Side-chain substitutions in a minibinder against a YopX family protein

The site considered here, on a YopX family protein from Eubacteriales, poses a problem of mixed chemistry. Its strands interleave aromatic rings with acidic and neutral polar groups, so a binder must cover nonpolar surface without stranding groups that would otherwise bond to water. The 89-residue minibinder meets it with a β-sheet and adjoining loops. All structures and binding outcomes are computed rather than measured.

Target sequence: MREILFKAKRKNWRDLPKEEWWVEGSYHHQTDYYGESCDKHYIIDGTETDMEGYGEHYEIDLETLCQYTGLKDKNGNRIWENDIISINTYDYMEPSEDFFGKVVYCEAWACWCIQQPDNEKPIPLCECEGSYQTDRFVEGSTFDNPELFEGE

Starting binder: GKSAAERLAERLKKKYPDHKVFVRAKPYKNVVLLNVYLIDEDGDVDSYRLLIKKKDVKEGGSVIARHEYDDGTVVEAEVSYEELKELEQ

Backbone model:
């Protein structure tokens, strides 16, 4: 079963150590608090619990919200929206094509794509597969490593 | 003459004498991506990549591009400024 996960930087992440910037879990949009309207966005980390036995809630910087693609790279790292990745493909035990770019969701095709720095059109990830093997590698993200994505 | 990618592959071959070693380079504005392929006698392929930030290599110098994988595999190559300039073309 494919996991449905999100990650985001915590609200006011610039005031936090780098290792505390990103949180992963379920996305929750809270619009009510004890009968009063509100507009709060959280990541709920179900691997930790508060005093009440619920998952730990982290308010987030909504502009950094990224969806999990359902894919992992060769090192077992989850591949997220806006990750910068490289892809090596093989056809019949021989190297074929290589791709490099950021992961984007293409609404026109309803699929995850790779946007290469020097190309105008994103390419569906299903078109970046080898007939024999496909290896993916997370290189960074556009949030933390924007310099990796700059084109010629 | 041999390309910089071919010379890099020959240096890596010394570490992996039982493998065919193939290197492809793709230059971007701030980085060069080296794709390293190791193919064993049975035709099984392991691929690795080394990412070189161009700013880390000064004229007359070199950089060691290195990546360590979770299974303990380490792939590394020393790339000189001259080789980097060749790979950018």
């Amino acid at each position: 079963m494919r996991e449905i996960l999100f990650k985001a930087k915590r609200k006011n992440w610039r005031d936090l150590p780098k290792e505390e910037w990103w949180v992963e879990g379920s996305y929750h949009h809270q619009t009510d608090y004890y009968g009063e309207s509100c507009d709060k966005h959280y990541i709920i980390d179900g691997t930790e619990t508060d005093m009440e036995g619920y998952g730990e809630h982290y308010e987030i910087d909504l502009e950094t919200l990224c969806q999990y693609t359902g894919l992992k790279d060769k090192n077992g790292n989850r591949i997220w929206e806006n990750d910068i990745i490289s892809i090596n493909t093989y056809d019949y035990m021989e190297p074929s094509e290589d791709f490099f770019g950021k992961v984007v969701y293409c609404e026109a095709w309803a699929c995850w794509c790779i946007q290469q720095p020097d190309n105008e059109k994103p390419i569906p990830l299903c078109e970046c597969e080898g007939s024999y093997q496909t290896d993916r590698f997370v290189e960074g993200s556009t949030f933390d490593n924007p310099e990796l994505f700059e084109g010629e | 003459g041999k390309s910089a990618a071919e010379r890099l592959a020959e240096r890596l071959k010394k570490k992996y004498p039982d493998h065919k070693v193939f290197v492809r380079a793709k230059p971007y504005k701030n980085v060069v991506l080296l794709n390293v392929y190791l193919i064993d006698e049975d035709g099984d392929v392991d691929s690795y990549r080394l990412l070189i930030k161009k700013k880390d290599v000064k004229e007359g110098g070199s950089v060691i591009a290195r990546h360590e994988y979770d299974d303990g595999t380490v792939v590394e190559a020393e790339v000189s400024y001259e080789e980097l300039k060749e790979l950018e073309q």

Each mutant carries one binder substitution and is compared with the parent, the best design up to that point. The parent changes only where stated.

Val31 to Ala shortens a second-strand residue that only grazes target Leu148. The predicted effect is neutral for binding. Alanine makes no steady contact, and in this pose there is probably little to lose.

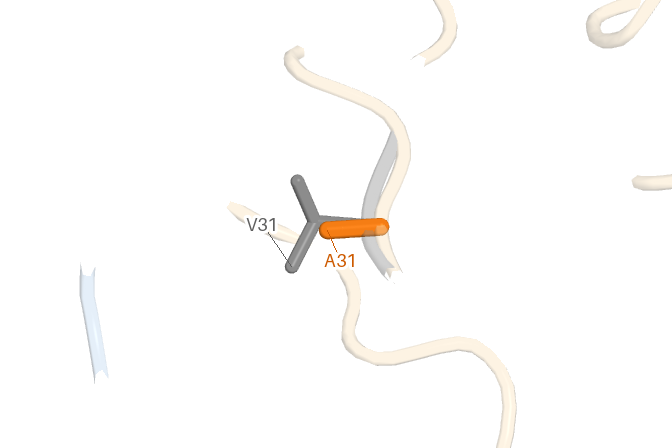
Val31 to Ala, with the old binder overlaid on the new pose and no target residue near enough to draw; close-ups show the old side chain in gray, the new in orange and target residues in blue. Here and below, any dashes link polar atoms that lie close in one sampled model; a bond that most other predictions lack is treated as absent in the text.

Asp42 to Asn removes the charge from a loop residue with no steady target contact. Relative to the parent, it is likely neutral for binding. Asparagine merely brushes target Met93, suggesting that the position is peripheral.

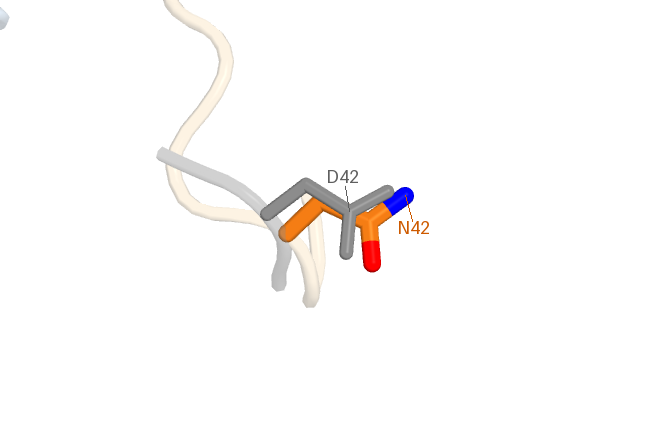
Asp42 to Asn, with no target residue near enough to draw.

Tyr37 to Phe alters a second-strand residue that lies against target Asn88, Tyr90 and Pro95 and hydrogen-bonds to Asp98. The computed effect on binding is neutral. Phenylalanine keeps the packing but loses the bond, so the hydroxyl appears dispensable.

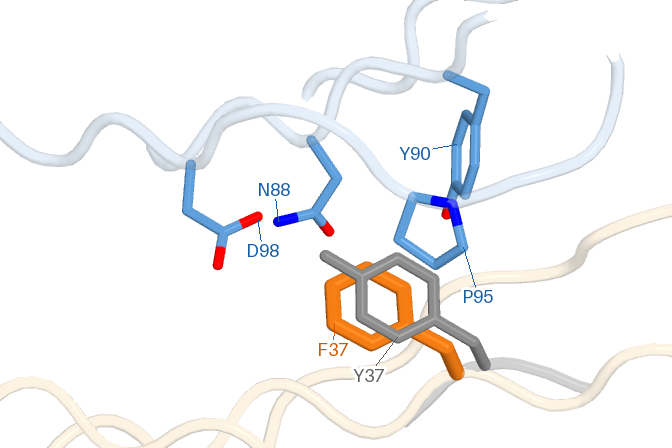
Tyr37 to Phe beside target Asn88, Tyr90, Pro95 and Asp98.

Asp46 to Glu lengthens a third-strand residue that forms a salt bridge with target Lys74. It leaves predicted binding essentially unchanged. Glutamate makes the same bridge, with the flexible lysine presumably accommodating either length.

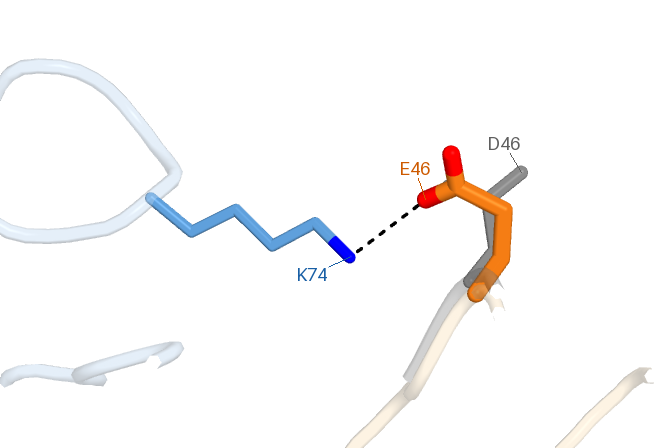
Asp46 to Glu beside target Lys74.

Lys53 to Leu replaces a third-strand residue in marginal contact with target Glu147. Next to the parent, this mutant is predicted to bind better. Leucine rests against Glu147, and binder Leu51 gains contact with target Phe100. A compact nonpolar group may cover the glutamate's aliphatic portion better than a mobile lysine does. This mutant becomes the parent.

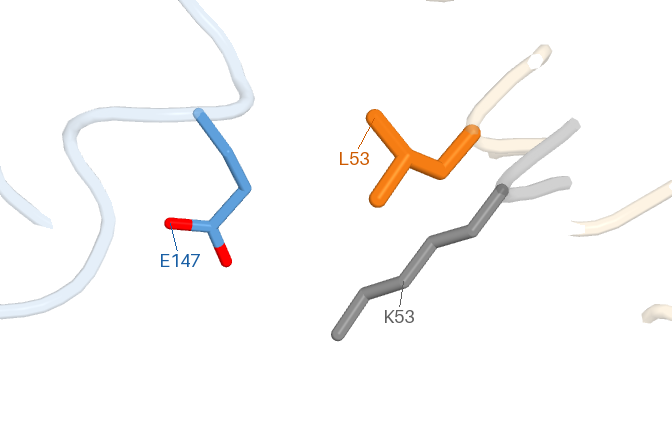
Lys53 to Leu beside target Glu147.

Leu53 to Arg puts a positive charge where leucine meets target Glu147. The binder bearing it underperforms the parent in the prediction. Like lysine, arginine only skims Glu147, which suggests that a nearby opposite charge is no substitute for close packing.

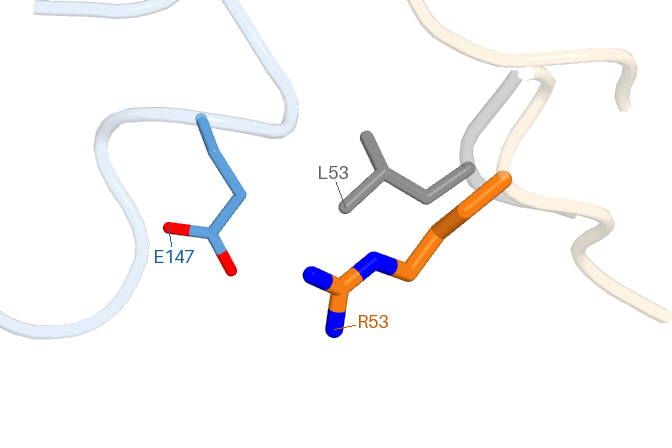
Leu53 to Arg beside target Glu147.

Leu33 to Ile moves the branch point of a second-strand side chain that lightly touches target Ser86 and Phe100. The modelled effect is neutral for binding. Isoleucine settles against Phe100 while binder Leu51 loses that contact, and the changes may cancel.

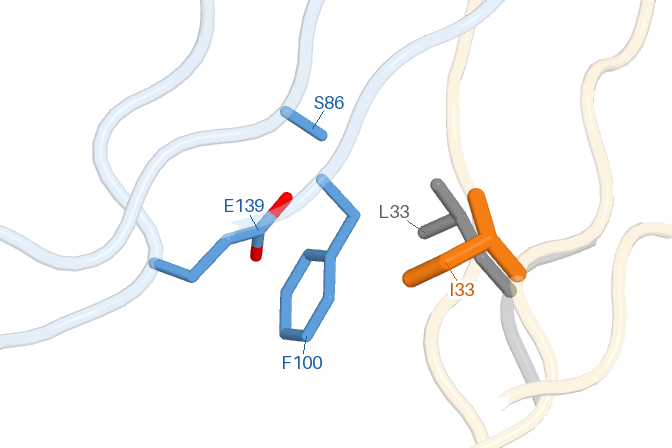
Leu33 to Ile beside target Ser86, Phe100 and Glu139.

Arg49 to Asn replaces a well-connected third-strand residue, which lies along target Phe137 and Glu139, forms a salt bridge with the latter, and hydrogen-bonds to Ser86 and the Val138 backbone. Relative to the parent, it is predicted to be strongly beneficial for binding. Asparagine gives up the bridge, keeps Phe137 and bonds to Ser86 and Asn88, while binder Asn35 and Ser47 gain packing against the target. Removing the long, charged side chain may let the sheet seat better. The substitution joins Leu53 in the parent.

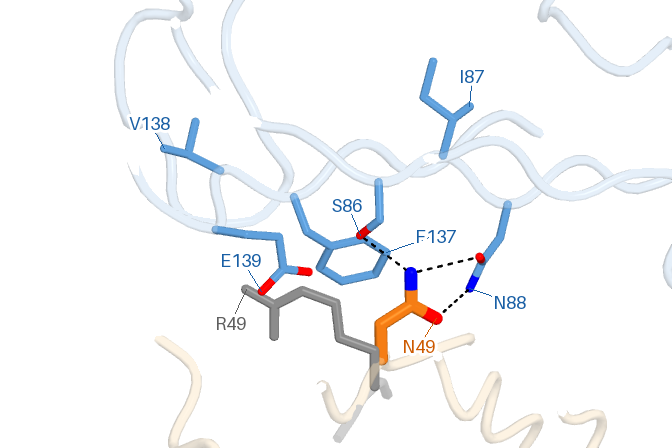
Arg49 to Asn beside target Ser86, Asn88, Phe137, Val138 and Glu139.

Ser47 to Arg enlarges a third-strand residue whose side chain hydrogen-bonds to target Asn88, Tyr90 and Asp135. The computed effect on binding is negative. Arginine reaches Pro95 and forms a salt bridge with Asp98, but serine's side-chain bonds disappear, as does the bridge from binder Asp46 to target Lys74. The new ion pair apparently does not repay the disruption of a close polar fit.

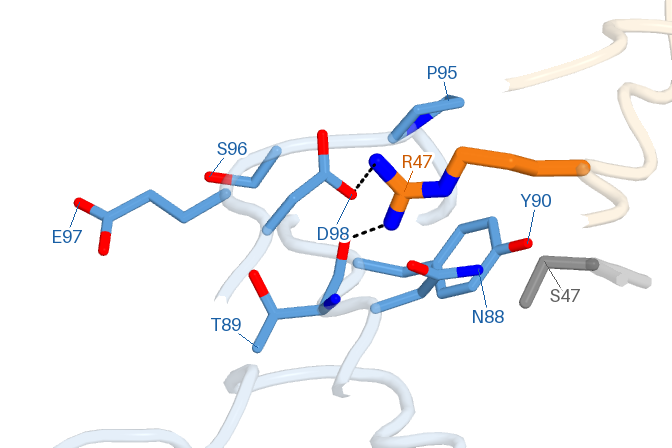
Ser47 to Arg beside target Asn88, Thr89, Tyr90, Pro95 and Asp98.

Asp44 to Glu extends a third-strand residue that just reaches target Tyr132. It leaves modelled binding about where it was. The contact stays faint, so side-chain length probably matters little here.

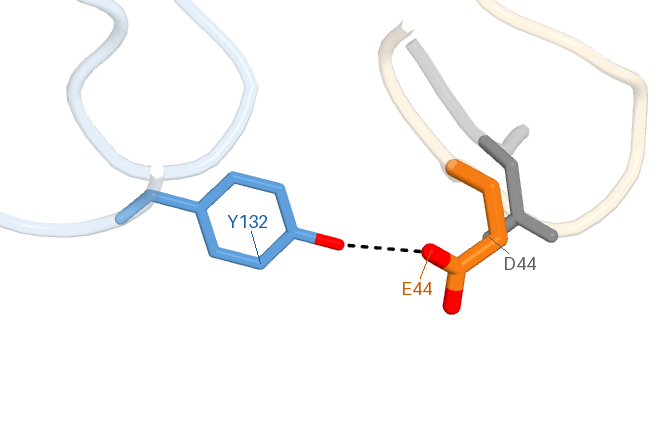
Asp44 to Glu beside target Tyr132.

Asn49 to Pro replaces the amide that bonds to target Ser86 and Asn88 and sits against Phe137. Next to the parent, the mutant is expected to bind about equally well. Proline retains only the Phe137 contact. The earlier gain therefore probably owes more to removing arginine than to asparagine's hydrogen bonds.

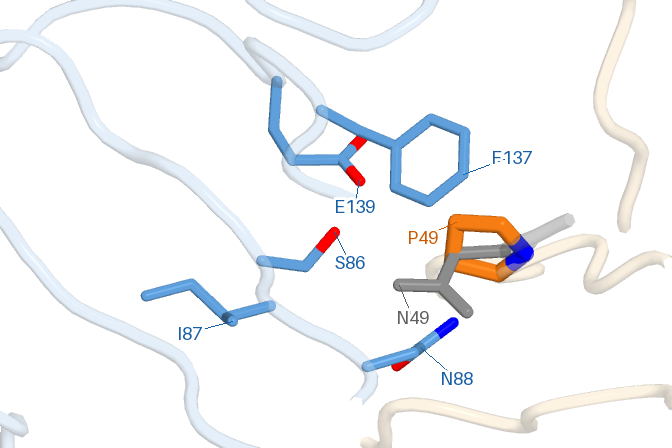
Asn49 to Pro beside target Ser86, Asn88, Phe137 and Glu139.

Val31 to Ala recurs in the current parent, where valine nestles against target Phe100 and Leu148. The binder bearing it falls far short of the parent in predicted binding. Alanine holds neither contact, and binder Leu51 loses target Glu139. Valine seems to have become important as the interface shifted with Leu53 and Asn49, so a substitution tolerated in one background can be costly in another.

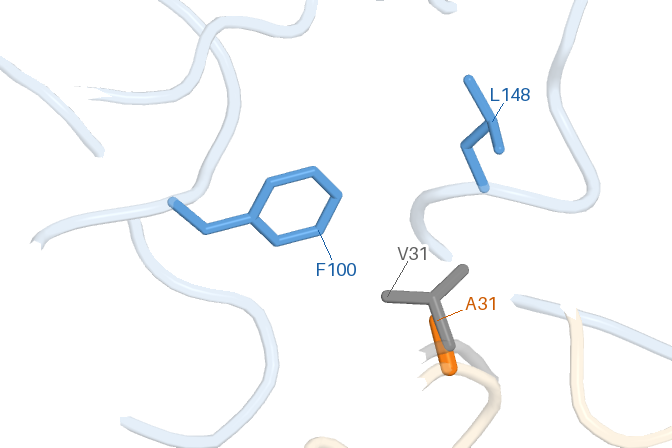
Val31 to Ala beside target Phe100 and Leu148.

Tyr48 to Ser removes a third-strand ring that makes only glancing contact with target Lys74, Asn88 and Phe137. The predicted effect is neutral for binding. Serine still brushes Phe137, and the ring apparently contributes little to the interface.

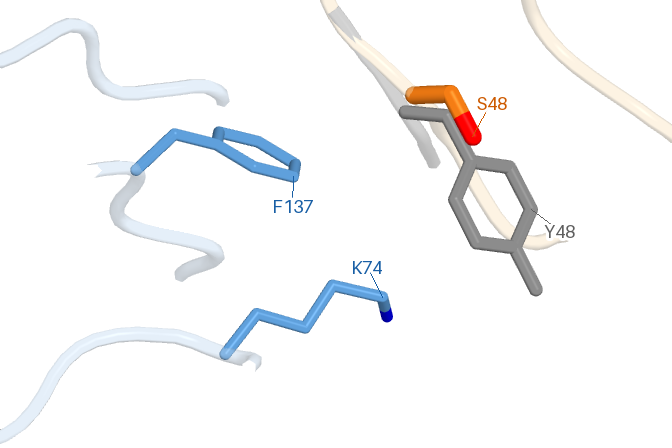
Tyr48 to Ser beside target Lys74 and Phe137.

Leu51 to Glu introduces an acid where the third strand presses against target Phe100, Glu139 and Leu148. Relative to the parent, it is likely to be severely detrimental to binding. The mutant cannot be placed on the target with confidence, so its contacts are unknown. Burying a carboxylate among nonpolar groups and beside another glutamate is a plausible cause.

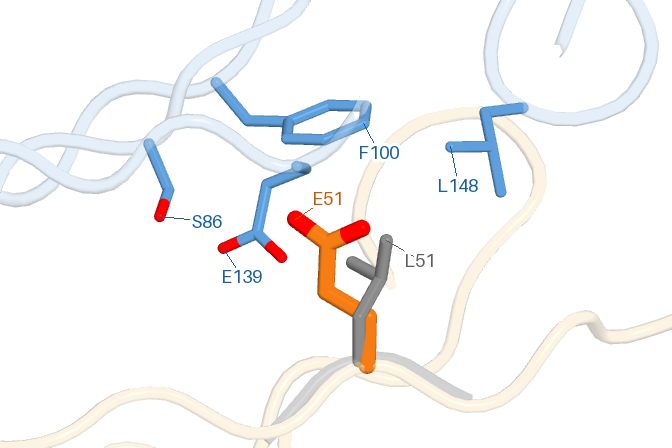
Leu51 to Glu, overlaid on the parent's pose, beside target Ser86, Phe100, Glu139 and Leu148.

Tyr28 to Trp enlarges a loop residue that rests on target Phe100 and Pro117. The computed effect on binding is positive. Tryptophan keeps those contacts and adds Phe99 and Gln116, probably because the broader indole covers more of this patch. Elsewhere, binder Phe22 and Ile39 come against target Pro95 and Tyr90, respectively, although some other contacts lapse. Trp28 is carried forward with Asn49 and Leu53.

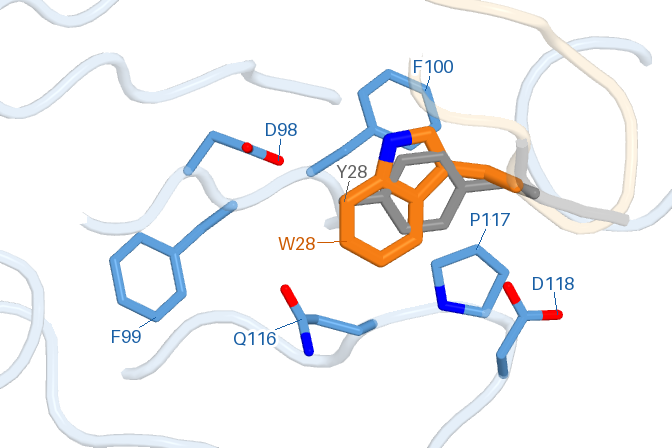
Tyr28 to Trp beside target Phe99, Phe100, Gln116 and Pro117.

Leu51 to Val shortens the side chain lodged among target Phe100, Glu139 and Leu148. It leaves predicted binding essentially unchanged. Valine keeps only Glu139, so the contacts alone do not explain the tolerance. Taken with the glutamate mutant, this suggests that nonpolar character matters more than size.

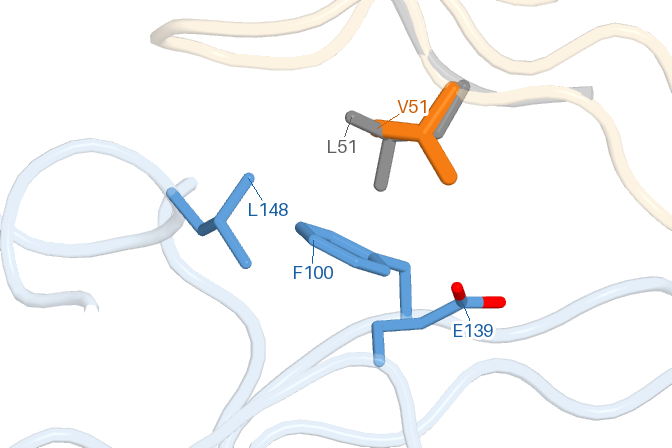
Leu51 to Val beside target Phe100, Glu139 and Leu148.

Phe22 to His makes a more polar ring of a first-strand residue that lies on target Pro95. Next to the parent, the mutant is predicted to bind worse. Histidine has no steady contact, and binder Tyr37 loses its hold on target Asn88 and the Thr89 backbone. Proline's nonpolar ring probably pairs better with a phenyl group than with a well-hydrated imidazole.

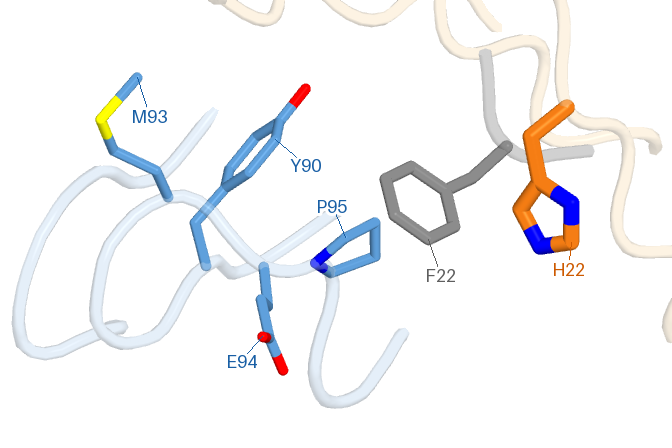
Phe22 to His beside target Tyr90, Met93, Glu94 and Pro95.

Val45 to Ala trims a third-strand residue that fits against target Tyr90, Tyr132 and Gln133 and bonds to Gln133 through its backbone. The binder bearing it underperforms the parent in modelled binding. Alanine retains only a faint touch on Gln133, and binder Phe22 slips from target Pro95. Valine's branched side chain is probably needed to reach the tyrosines.

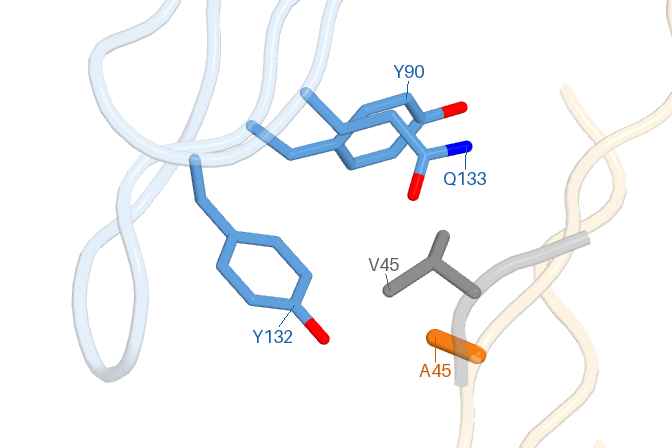
Val45 to Ala beside target Tyr90, Tyr132 and Gln133.

The best design overall combines Tyr28 to Trp, Arg49 to Asn and Lys53 to Leu. It has a confidently modelled interface and is predicted to bind far better than the starting binder.

Final binder: GKSAAERLAERLKKKYPDHKVFVRAKPWKNVVLLNVYLIDEDGDVDSYNLLILKKDVKEGGSVIARHEYDDGTVVEAEVSYEELKELEQ

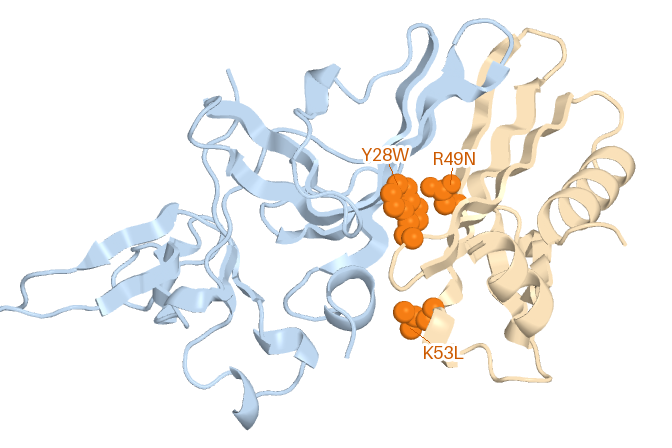
The final complex, with the target in pale blue, the binder in pale orange and side chains that differ from the start as orange spheres.

For this target, the predictions favor nonpolar coverage around a compact polar center. Near target Phe100, Pro117, Glu147 and Leu148, they favor a broad aromatic at binder position 28, valine at 31, leucine or valine at 51 and leucine at 53. Toward target Tyr90, Pro95 and Tyr132, they favor phenylalanine at binder position 22 and valine at 45, with either tyrosine or phenylalanine at 37. Between these patches, binder position 47 suits a small hydrogen-bonding serine, and 49 a short uncharged residue such as asparagine or proline. Either acid at binder position 46 pairs with target Lys74, and positions 33, 42, 44 and 48 tolerate the changes tried.

The predictions disfavor arginine at binder positions 47, 49 and 53 and lysine at 53, despite the acidic target residues nearby. They also disfavor glutamate at 51, histidine at 22, and alanine at 31 or 45 where valine is packed against the target.